Researcher: The target is a YidB family protein from Elioraea tepidiphila: MSLLHQLAAAAARWVAQGERPQDPLAALLTPMLRGAPVMLAPPQLRLLLTVVIALQRAGFGAQLRRWTGPGPRVPLPPEVLRHALGEARVNQWARQVGMEPSALVADLARVLPEAVSRMAAGAGGARRVLAAILCGQHTP

The starting binder is a nanobody: EVQLVESGGGQVETGGSLRLSCQASGSVSSIDFIAWFRQRPGKEREFVATINFDNGKKTYGSSVKGRFTISRDNAKSTVYLQMNSLKPEDTAVYYCYAPLRRGASWGQGTQVTVSS

Predicted structure:
Amino acid sequence: MSLLHQLAAAAARWVAQGERPQDPLAALLTPMLRGAPVMLAPPQLRLLLTVVIALQRAGFGAQLRRWTGPGPRVPLPPEVLRHALGEARVNQWARQVGMEPSALVADLARVLPEAVSRMAAGAGGARRVLAAILCGQHTP
Amino acid sequence: EVQLVESGGGQVETGGSLRLSCQASGSVSSIDFIAWFRQRPGKEREFVATINFDNGKKTYGSSVKGRFTISRDNAKSTVYLQMNSLKPEDTAVYYCYAPLRRGASWGQGTQVTVSS
Repeated sequence: MSLLHQLAAAAARWVAQGERPQDPLAALLTPMLRGAPVMLAPPQLRLLLTVVIALQRAGFGAQLRRWTGPGPRVPLPPEVLRHALGEARVNQWARQVGMEPSALVADLARVLPEAVSRMAAGAGGARRVLAAILCGQHTP
Repeated sequence: EVQLVESGGGQVETGGSLRLSCQASGSVSSIDFIAWFRQRPGKEREFVATINFDNGKKTYGSSVKGRFTISRDNAKSTVYLQMNSLKPEDTAVYYCYAPLRRGASWGQGTQVTVSS
């Protein structure tokens, strides 16, 4: 039983109190919306990094950097996030979680600033990957 | 604090052109990008175009790519949206938007009406 499976099981128990288990988007959204202290599990980290990469590629790196620093963390408009993710990915994710695409993007946009801030404040590999993406210097 | 004022909206025939302006005033040095959105009748607000102030990168929504061009005049803190080959489905209220370090600024909106 790997550490990854143990973390996924813990996240599923937290979600089951108010959300469906094994839904990575629900597992990310529910704790963040409640303000609960949460360790991001590897599936949530992969999802979050996918969003960060999309925003960096679309030219919103400055906003991402503001979320890693002190001060207020202003969400991007959901429409900007939808543009950065692309329609195909948004529709795919929406089908996976049983949500309307616009509702999914609105929820992601709302939680994203805090999720990025927590990733930046944490220890370990995810923080290093985030920093490399935001600096654009992590290229082989 | 930043104020955004749109201008240039109006009525035009199909195939015509309009140029919208978004003039920013106040603490403009904090603006990372300016974006245009629109809300068509009975539809959710949608992304139209953005220009990044750090690197000049421009991106467009798929429904307007090739017909609309975003640009800016750095000296005047003004961003323009050139709209060519207008269609009736471009009829909407157009808004400019700027994220700030504390909150965000939206313009009041300018109406664009494209008649058949």

Where do they meet?

Modeller: Mainly along target residues 57 to 83, which span helices and loops. The nanobody uses its three CDR loops and its framework. Numbering is sequential along each chain, with no antibody scheme. Every structure here is computed, as is each outcome drawn from it; nothing is measured.

Researcher: Taking the best design so far as the incumbent, what does glycine 103 to aspartate in CDR3 do?

Modeller: Predicted affinity is essentially unchanged, so glycine stays. Either residue only grazes target Val74.

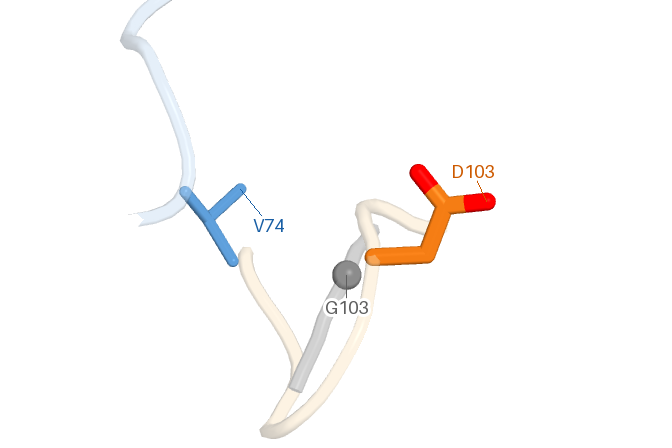
Glycine 103 to aspartate, with the old residue gray, the new one orange and target Val74 blue. Dashes in these pictures mark polar contacts in a single prediction; the text follows the consensus of the predictions, so the two can differ.

Researcher: And tyrosine 97 to serine, also in CDR3?

Modeller: Predicted affinity falls sharply. Tyr97 rests against target Pro77, while the serine design has no reliable placement. Aromatic rings stack well on proline, and serine is probably too small to replace that surface.

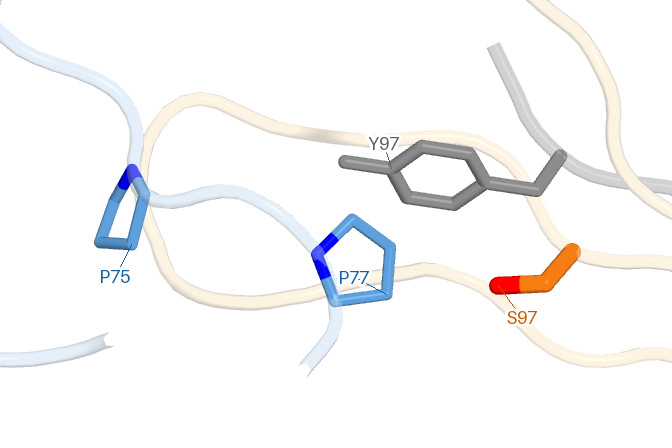
Tyrosine 97 to serine, with target Pro75 and Pro77.

Researcher: What about phenylalanine 33 to asparagine in CDR1?

Modeller: The modelled interaction gets much stronger, making this the incumbent. Phe33 lay against target Phe60 and Leu76. Asn33 keeps the Phe60 contact and hydrogen-bonds to the target's Gly59 backbone. Binder Phe47, Lys57 and Thr59 gain packing against target Phe60, Arg57 and Ala58 respectively, though Thr59 stops leaning on target His83. The compact amide may let the surfaces settle together.

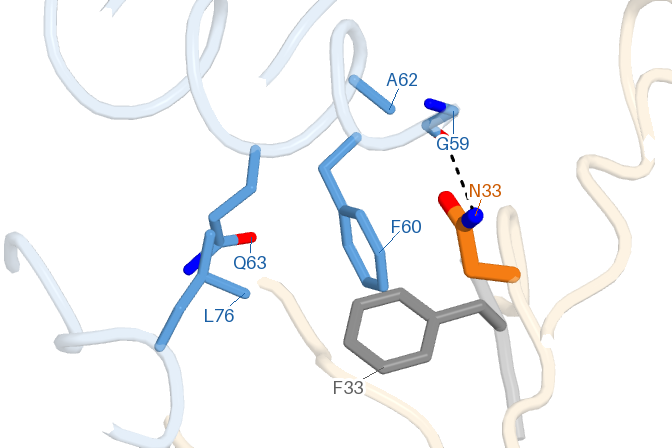
Phenylalanine 33 to asparagine, with target Gly59, Phe60 and Leu76.

Researcher: Suppose we combine aspartate 54 to tryptophan and asparagine 55 to isoleucine in CDR2 with proline 99 to isoleucine and arginine 101 to glutamate in CDR3?

Modeller: That design comes out far behind in the prediction, without a dependable binding arrangement. In the incumbent, Pro99's backbone hydrogen-bonds to target Arg66, and the other three touch the target lightly at most. No single substitution can be blamed.

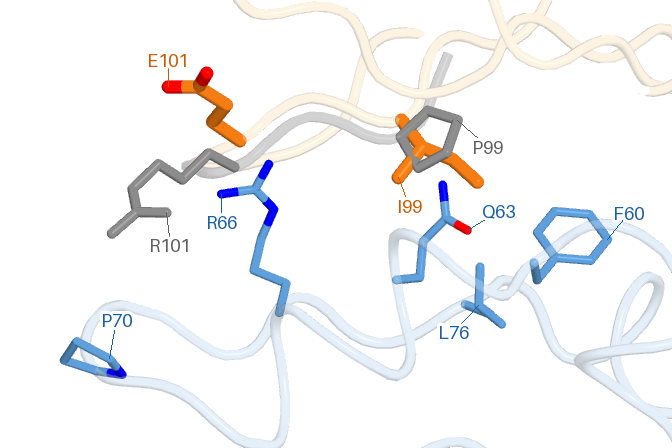
Proline 99 to isoleucine and arginine 101 to glutamate, with target Gln63 and Arg66.

Researcher: How about asparagine 55 to tryptophan, leucine 100 to isoleucine, arginine 101 to methionine and glycine 103 to alanine?

Modeller: Together they are expected to reduce affinity greatly, and the complex becomes uncertain. Binder Asn55 only brushes target Gln137, and the three CDR3 residues skim the region around target Arg66 and Val74. Such faint contacts don't explain the loss.

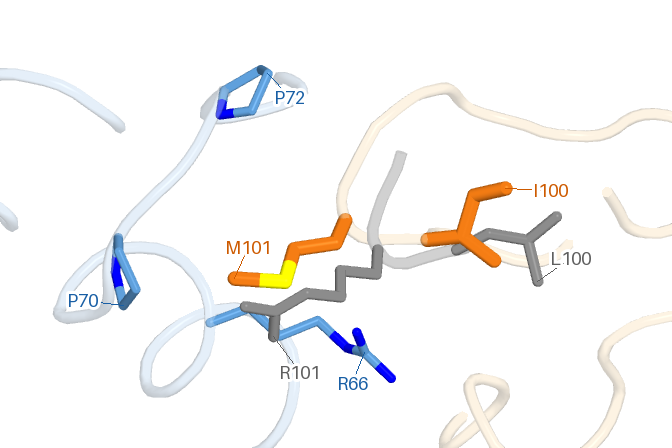
Arginine 101 to methionine and leucine 100 to isoleucine, with target Arg66, Pro70 and Pro72.

Researcher: Within CDR3, what of tyrosine 97 to aspartate, arginine 101 to glycine, arginine 102 to leucine and glycine 103 to glutamate?

Modeller: The modelled interaction gets much weaker, with no trustworthy pose. The incumbent's Tyr97 and Arg102 cover target Pro77 and Pro72 respectively. Losing the tyrosine could suffice, judging by the serine design, but the other substitutions may contribute.

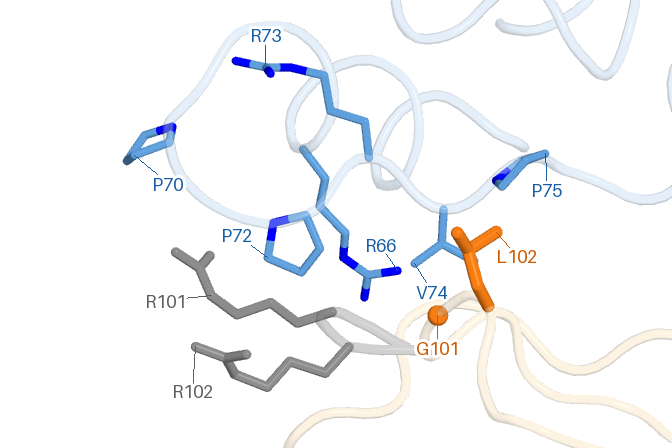
Arginine 101 to glycine and arginine 102 to leucine, overlaid on the incumbent's pose, with target Arg66 and Pro72.

Researcher: And alanine 104 to arginine in CDR3?

Modeller: Predicted affinity falls steeply. Ala104 has no consistent partner, whereas arginine hydrogen-bonds to the target's Pro75 backbone. Binder Lys57 gains a hydrogen bond to the target's Arg57 backbone, while binder Thr59 loses one to target His83. That exchange doesn't readily account for so large a drop.

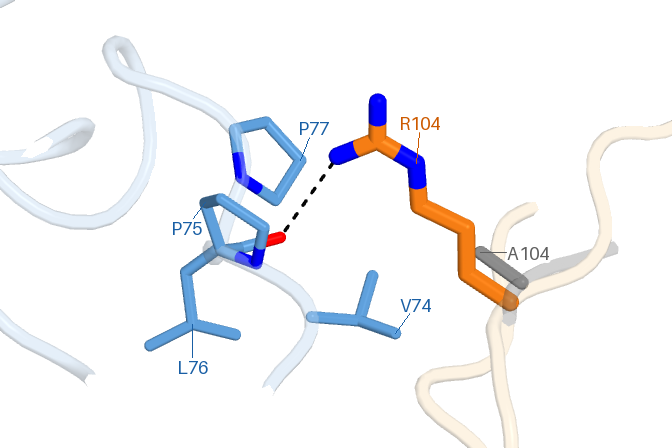
Alanine 104 to arginine, with target Val74 and Pro75.

Researcher: What does arginine 101 to leucine do alone?

Modeller: It is expected to reduce affinity severely, leaving the binder's placement unresolved. Arg101 only skirts target Arg66, Pro70, Pro72 and Val74. Perhaps this edge suits a polar side chain, but the contacts don't establish that.

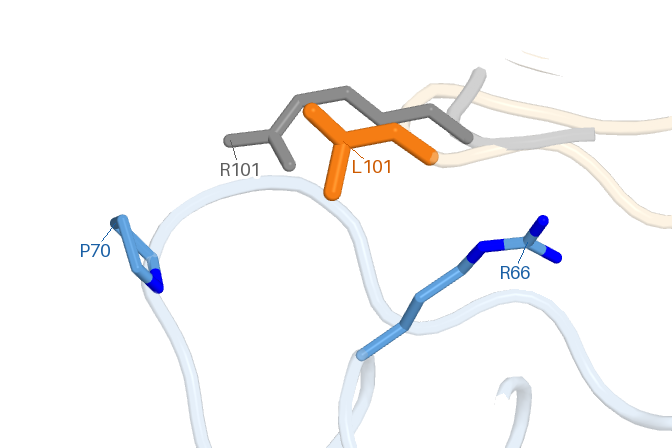
Arginine 101 to leucine, with target Arg66 and Pro70.

Researcher: And threonine 50 to tryptophan in CDR2?

Modeller: It comes out far behind in the prediction, so the Asn33 design remains the incumbent. Thr50 sits against target Phe60, and the tryptophan design finds no convincing fit. The bulky indole probably lacks room.

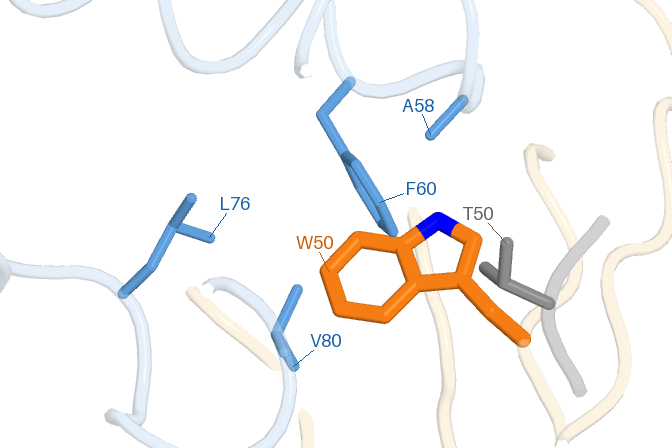
Threonine 50 to tryptophan, with target Ala58, Phe60 and Val80.

Researcher: What about proline 99 to glutamine in CDR3?

Modeller: Predicted affinity rises, and the substitution is kept. Proline's backbone hydrogen bond to target Arg66 gives way to a hydrogen bond with target Gln63 and packing against Gln63 and Leu76. Binder Lys57 also regains its bond to the target's Arg57 backbone. Glutamine's reach and amide tip seem to suit this partly polar, partly hydrophobic patch.

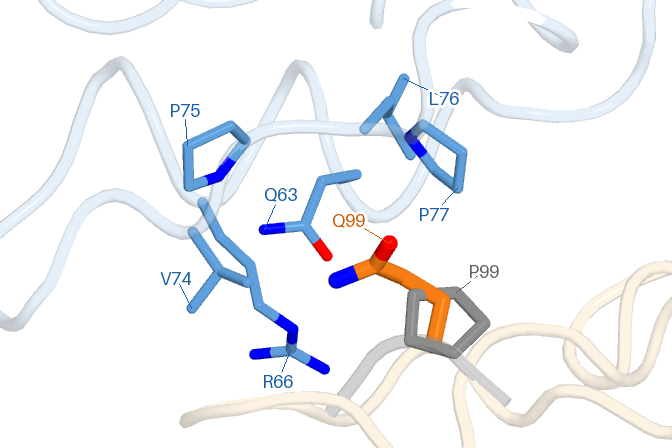
Proline 99 to glutamine, with target Gln63, Arg66 and Leu76.

Researcher: How does glycine 103 to aspartate fare on this incumbent?

Modeller: The two are about level in the prediction, and glycine stays. Both residues again just brush target Val74, which offers a carboxylate no charged partner.

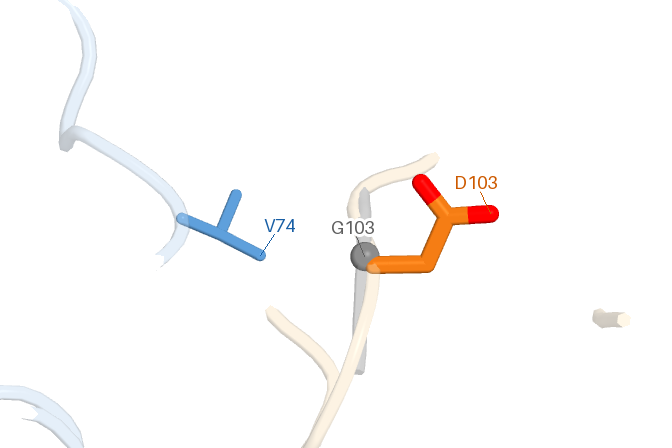
Glycine 103 to aspartate, with target Val74.

Researcher: What of aspartate 54 to glutamate and lysine 57 to glutamine in CDR2, plus arginine 101 to serine and alanine 104 to arginine?

Modeller: The set is expected to enhance affinity, and all four enter the incumbent. Glu54 keeps aspartate's salt bridge to target Arg65. Gln57 preserves the bond to the target's Arg57 backbone, but its packing shifts from that residue to Gly59. Ser101 still touches target Arg66, without arginine's like charge. Arg104 merely grazes target Val74, as alanine did, and Pro75, whose backbone now bonds to binder Gln99.

Relieved repulsion may help, yet leucine also removed the charge at 101 and fell far behind, as did Arg104 alone. Credit belongs only to the combination.

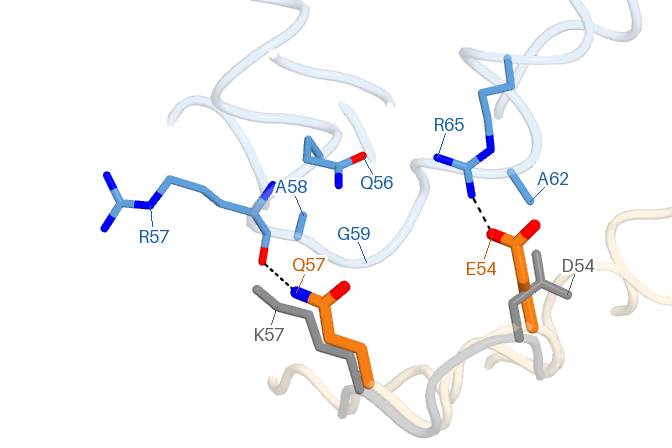
Lysine 57 to glutamine and aspartate 54 to glutamate, with target Arg57, Gly59 and Arg65.

Researcher: And aspartate 32 to tyrosine in CDR1, with asparagine 52 to histidine, glutamate 54 to tyrosine and glutamine 99 to tryptophan?

Modeller: Predicted affinity falls a long way, and no reliable complex emerges. Binder Asp32 and Glu54 form salt bridges with target Arg66 and Arg65, which tyrosines cannot reproduce. Binder Asn52 and Gln99 bond to the target backbone at Gly59 and Pro75. Rings plausibly disrupt this polar network, though their effects can't be separated.

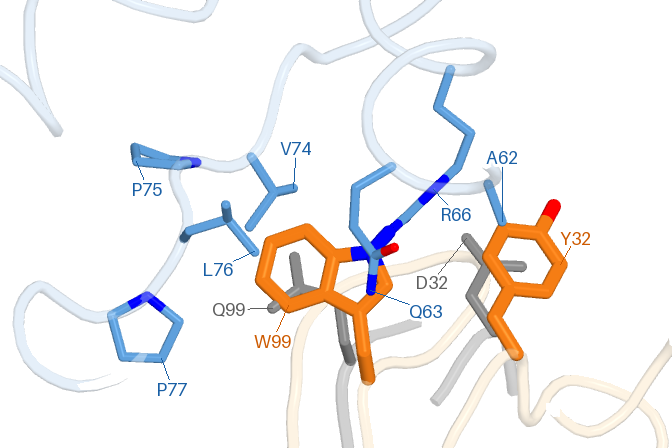
Glutamine 99 to tryptophan and aspartate 32 to tyrosine, with target Gln63, Arg66 and Pro75.

Researcher: What does asparagine 33 to serine do?

Modeller: The modelled interaction gets far weaker. Serine loses the hydrogen bond to target Gly59 and hardly reaches Phe60. Binder Asp32, Phe47 and Gln57 also lose packing against target Arg66, Phe60 and Gly59 respectively. Serine appears too short, while phenylalanine had reach but no hydrogen-bonding group.

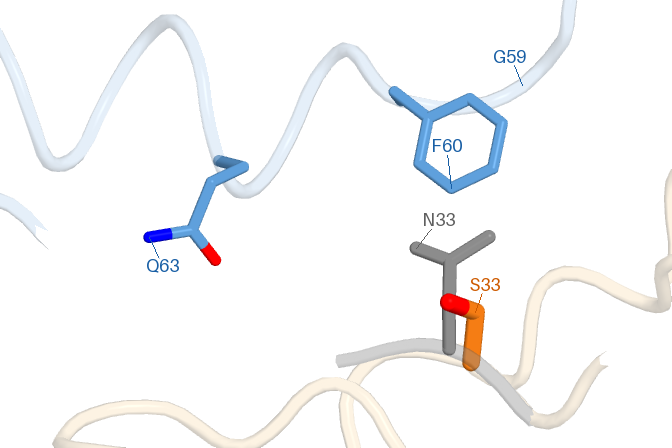
Asparagine 33 to serine, with target Gly59 and Phe60.

Researcher: And threonine 50 to serine?

Modeller: Predicted affinity holds about steady, so threonine stays. Serine still meets target Phe60. Binder Phe47 trades target Phe60 for Val80, and binder Thr59 loses a hydrogen bond to the target's Ala58 backbone. Given the tryptophan result, small size seems to matter more than threonine's methyl group.

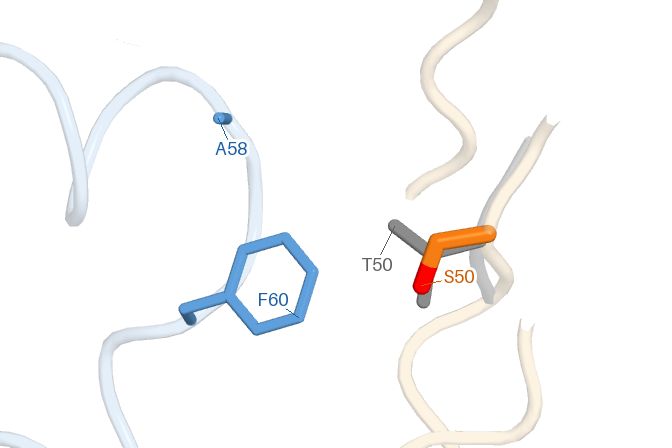
Threonine 50 to serine, with target Ala58 and Phe60.

Researcher: How about asparagine 33 to glutamine, tyrosine 97 to glycine, arginine 102 to asparagine and glycine 103 to arginine?

Modeller: That design comes out far behind in the prediction, its pose uncertain. It alters the residue bonding to target Gly59 and those covering target Pro77 and Pro72. Removing the tyrosine ring is a likely contributor, so glutamine at 33 can't be judged separately.

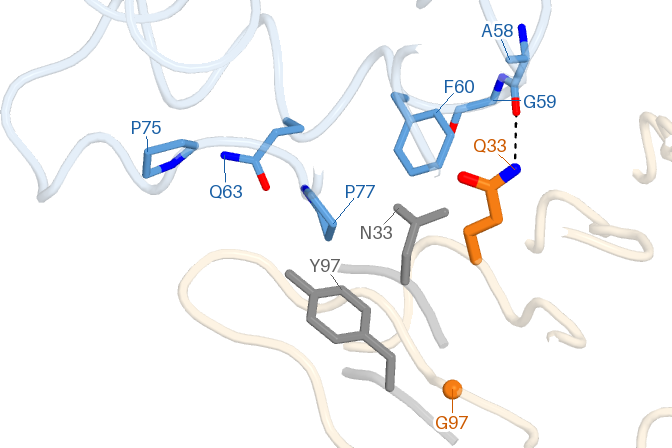
Asparagine 33 to glutamine and tyrosine 97 to glycine, with target Gly59, Phe60 and Pro77.

Researcher: Which design is best overall?

Modeller: The incumbent carrying Asn33, Glu54, Gln57, Gln99, Ser101 and Arg104. Its interface is confidently modelled, and its predicted affinity is far above the starting design's: EVQLVESGGGQVETGGSLRLSCQASGSVSSIDNIAWFRQRPGKEREFVATINFENGQKTYGSSVKGRFTISRDNAKSTVYLQMNSLKPEDTAVYYCYAQLSRGRSWGQGTQVTVSS

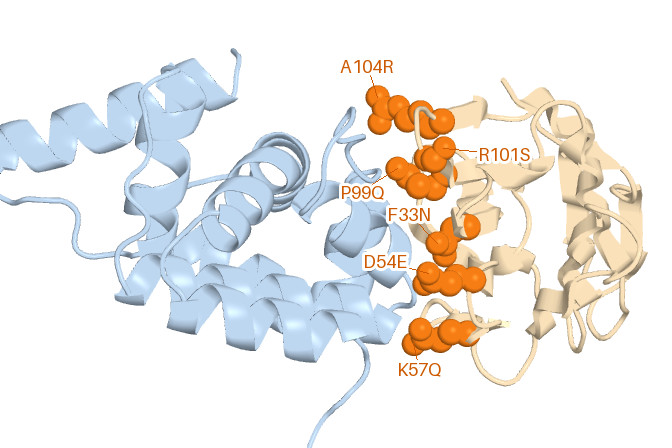
The final complex, with the target pale blue, the binder pale orange and side chains that differ from the start as orange spheres.

Researcher: So what does this target want from a binder?

Modeller: The predictions favor amides that reach its backbone: asparagine at 33 for target Gly59 and neighbouring Phe60, and glutamine at 99 among target Gln63, Pro75 and Leu76. They also favor tyrosine at 97 against target Pro77 and a small residue at 50 beside target Phe60. Single substitutions support each.

Less directly, they favor acids at 32 and 54 facing target Arg66 and Arg65, amides at 52 and 57, serine at 101 and arginine at 102. Framework Phe37, Arg45 and Phe47 surround target Glu79, and binder Glu44 bonds to target Ser102, though none of these is varied.

The predictions argue against bulk at 50, serine at 33 or 97, leucine at 101, and replacing the polar network with rings. Arginine at 104 comes out ahead only in combination, so its value appears to depend on the rest of the design.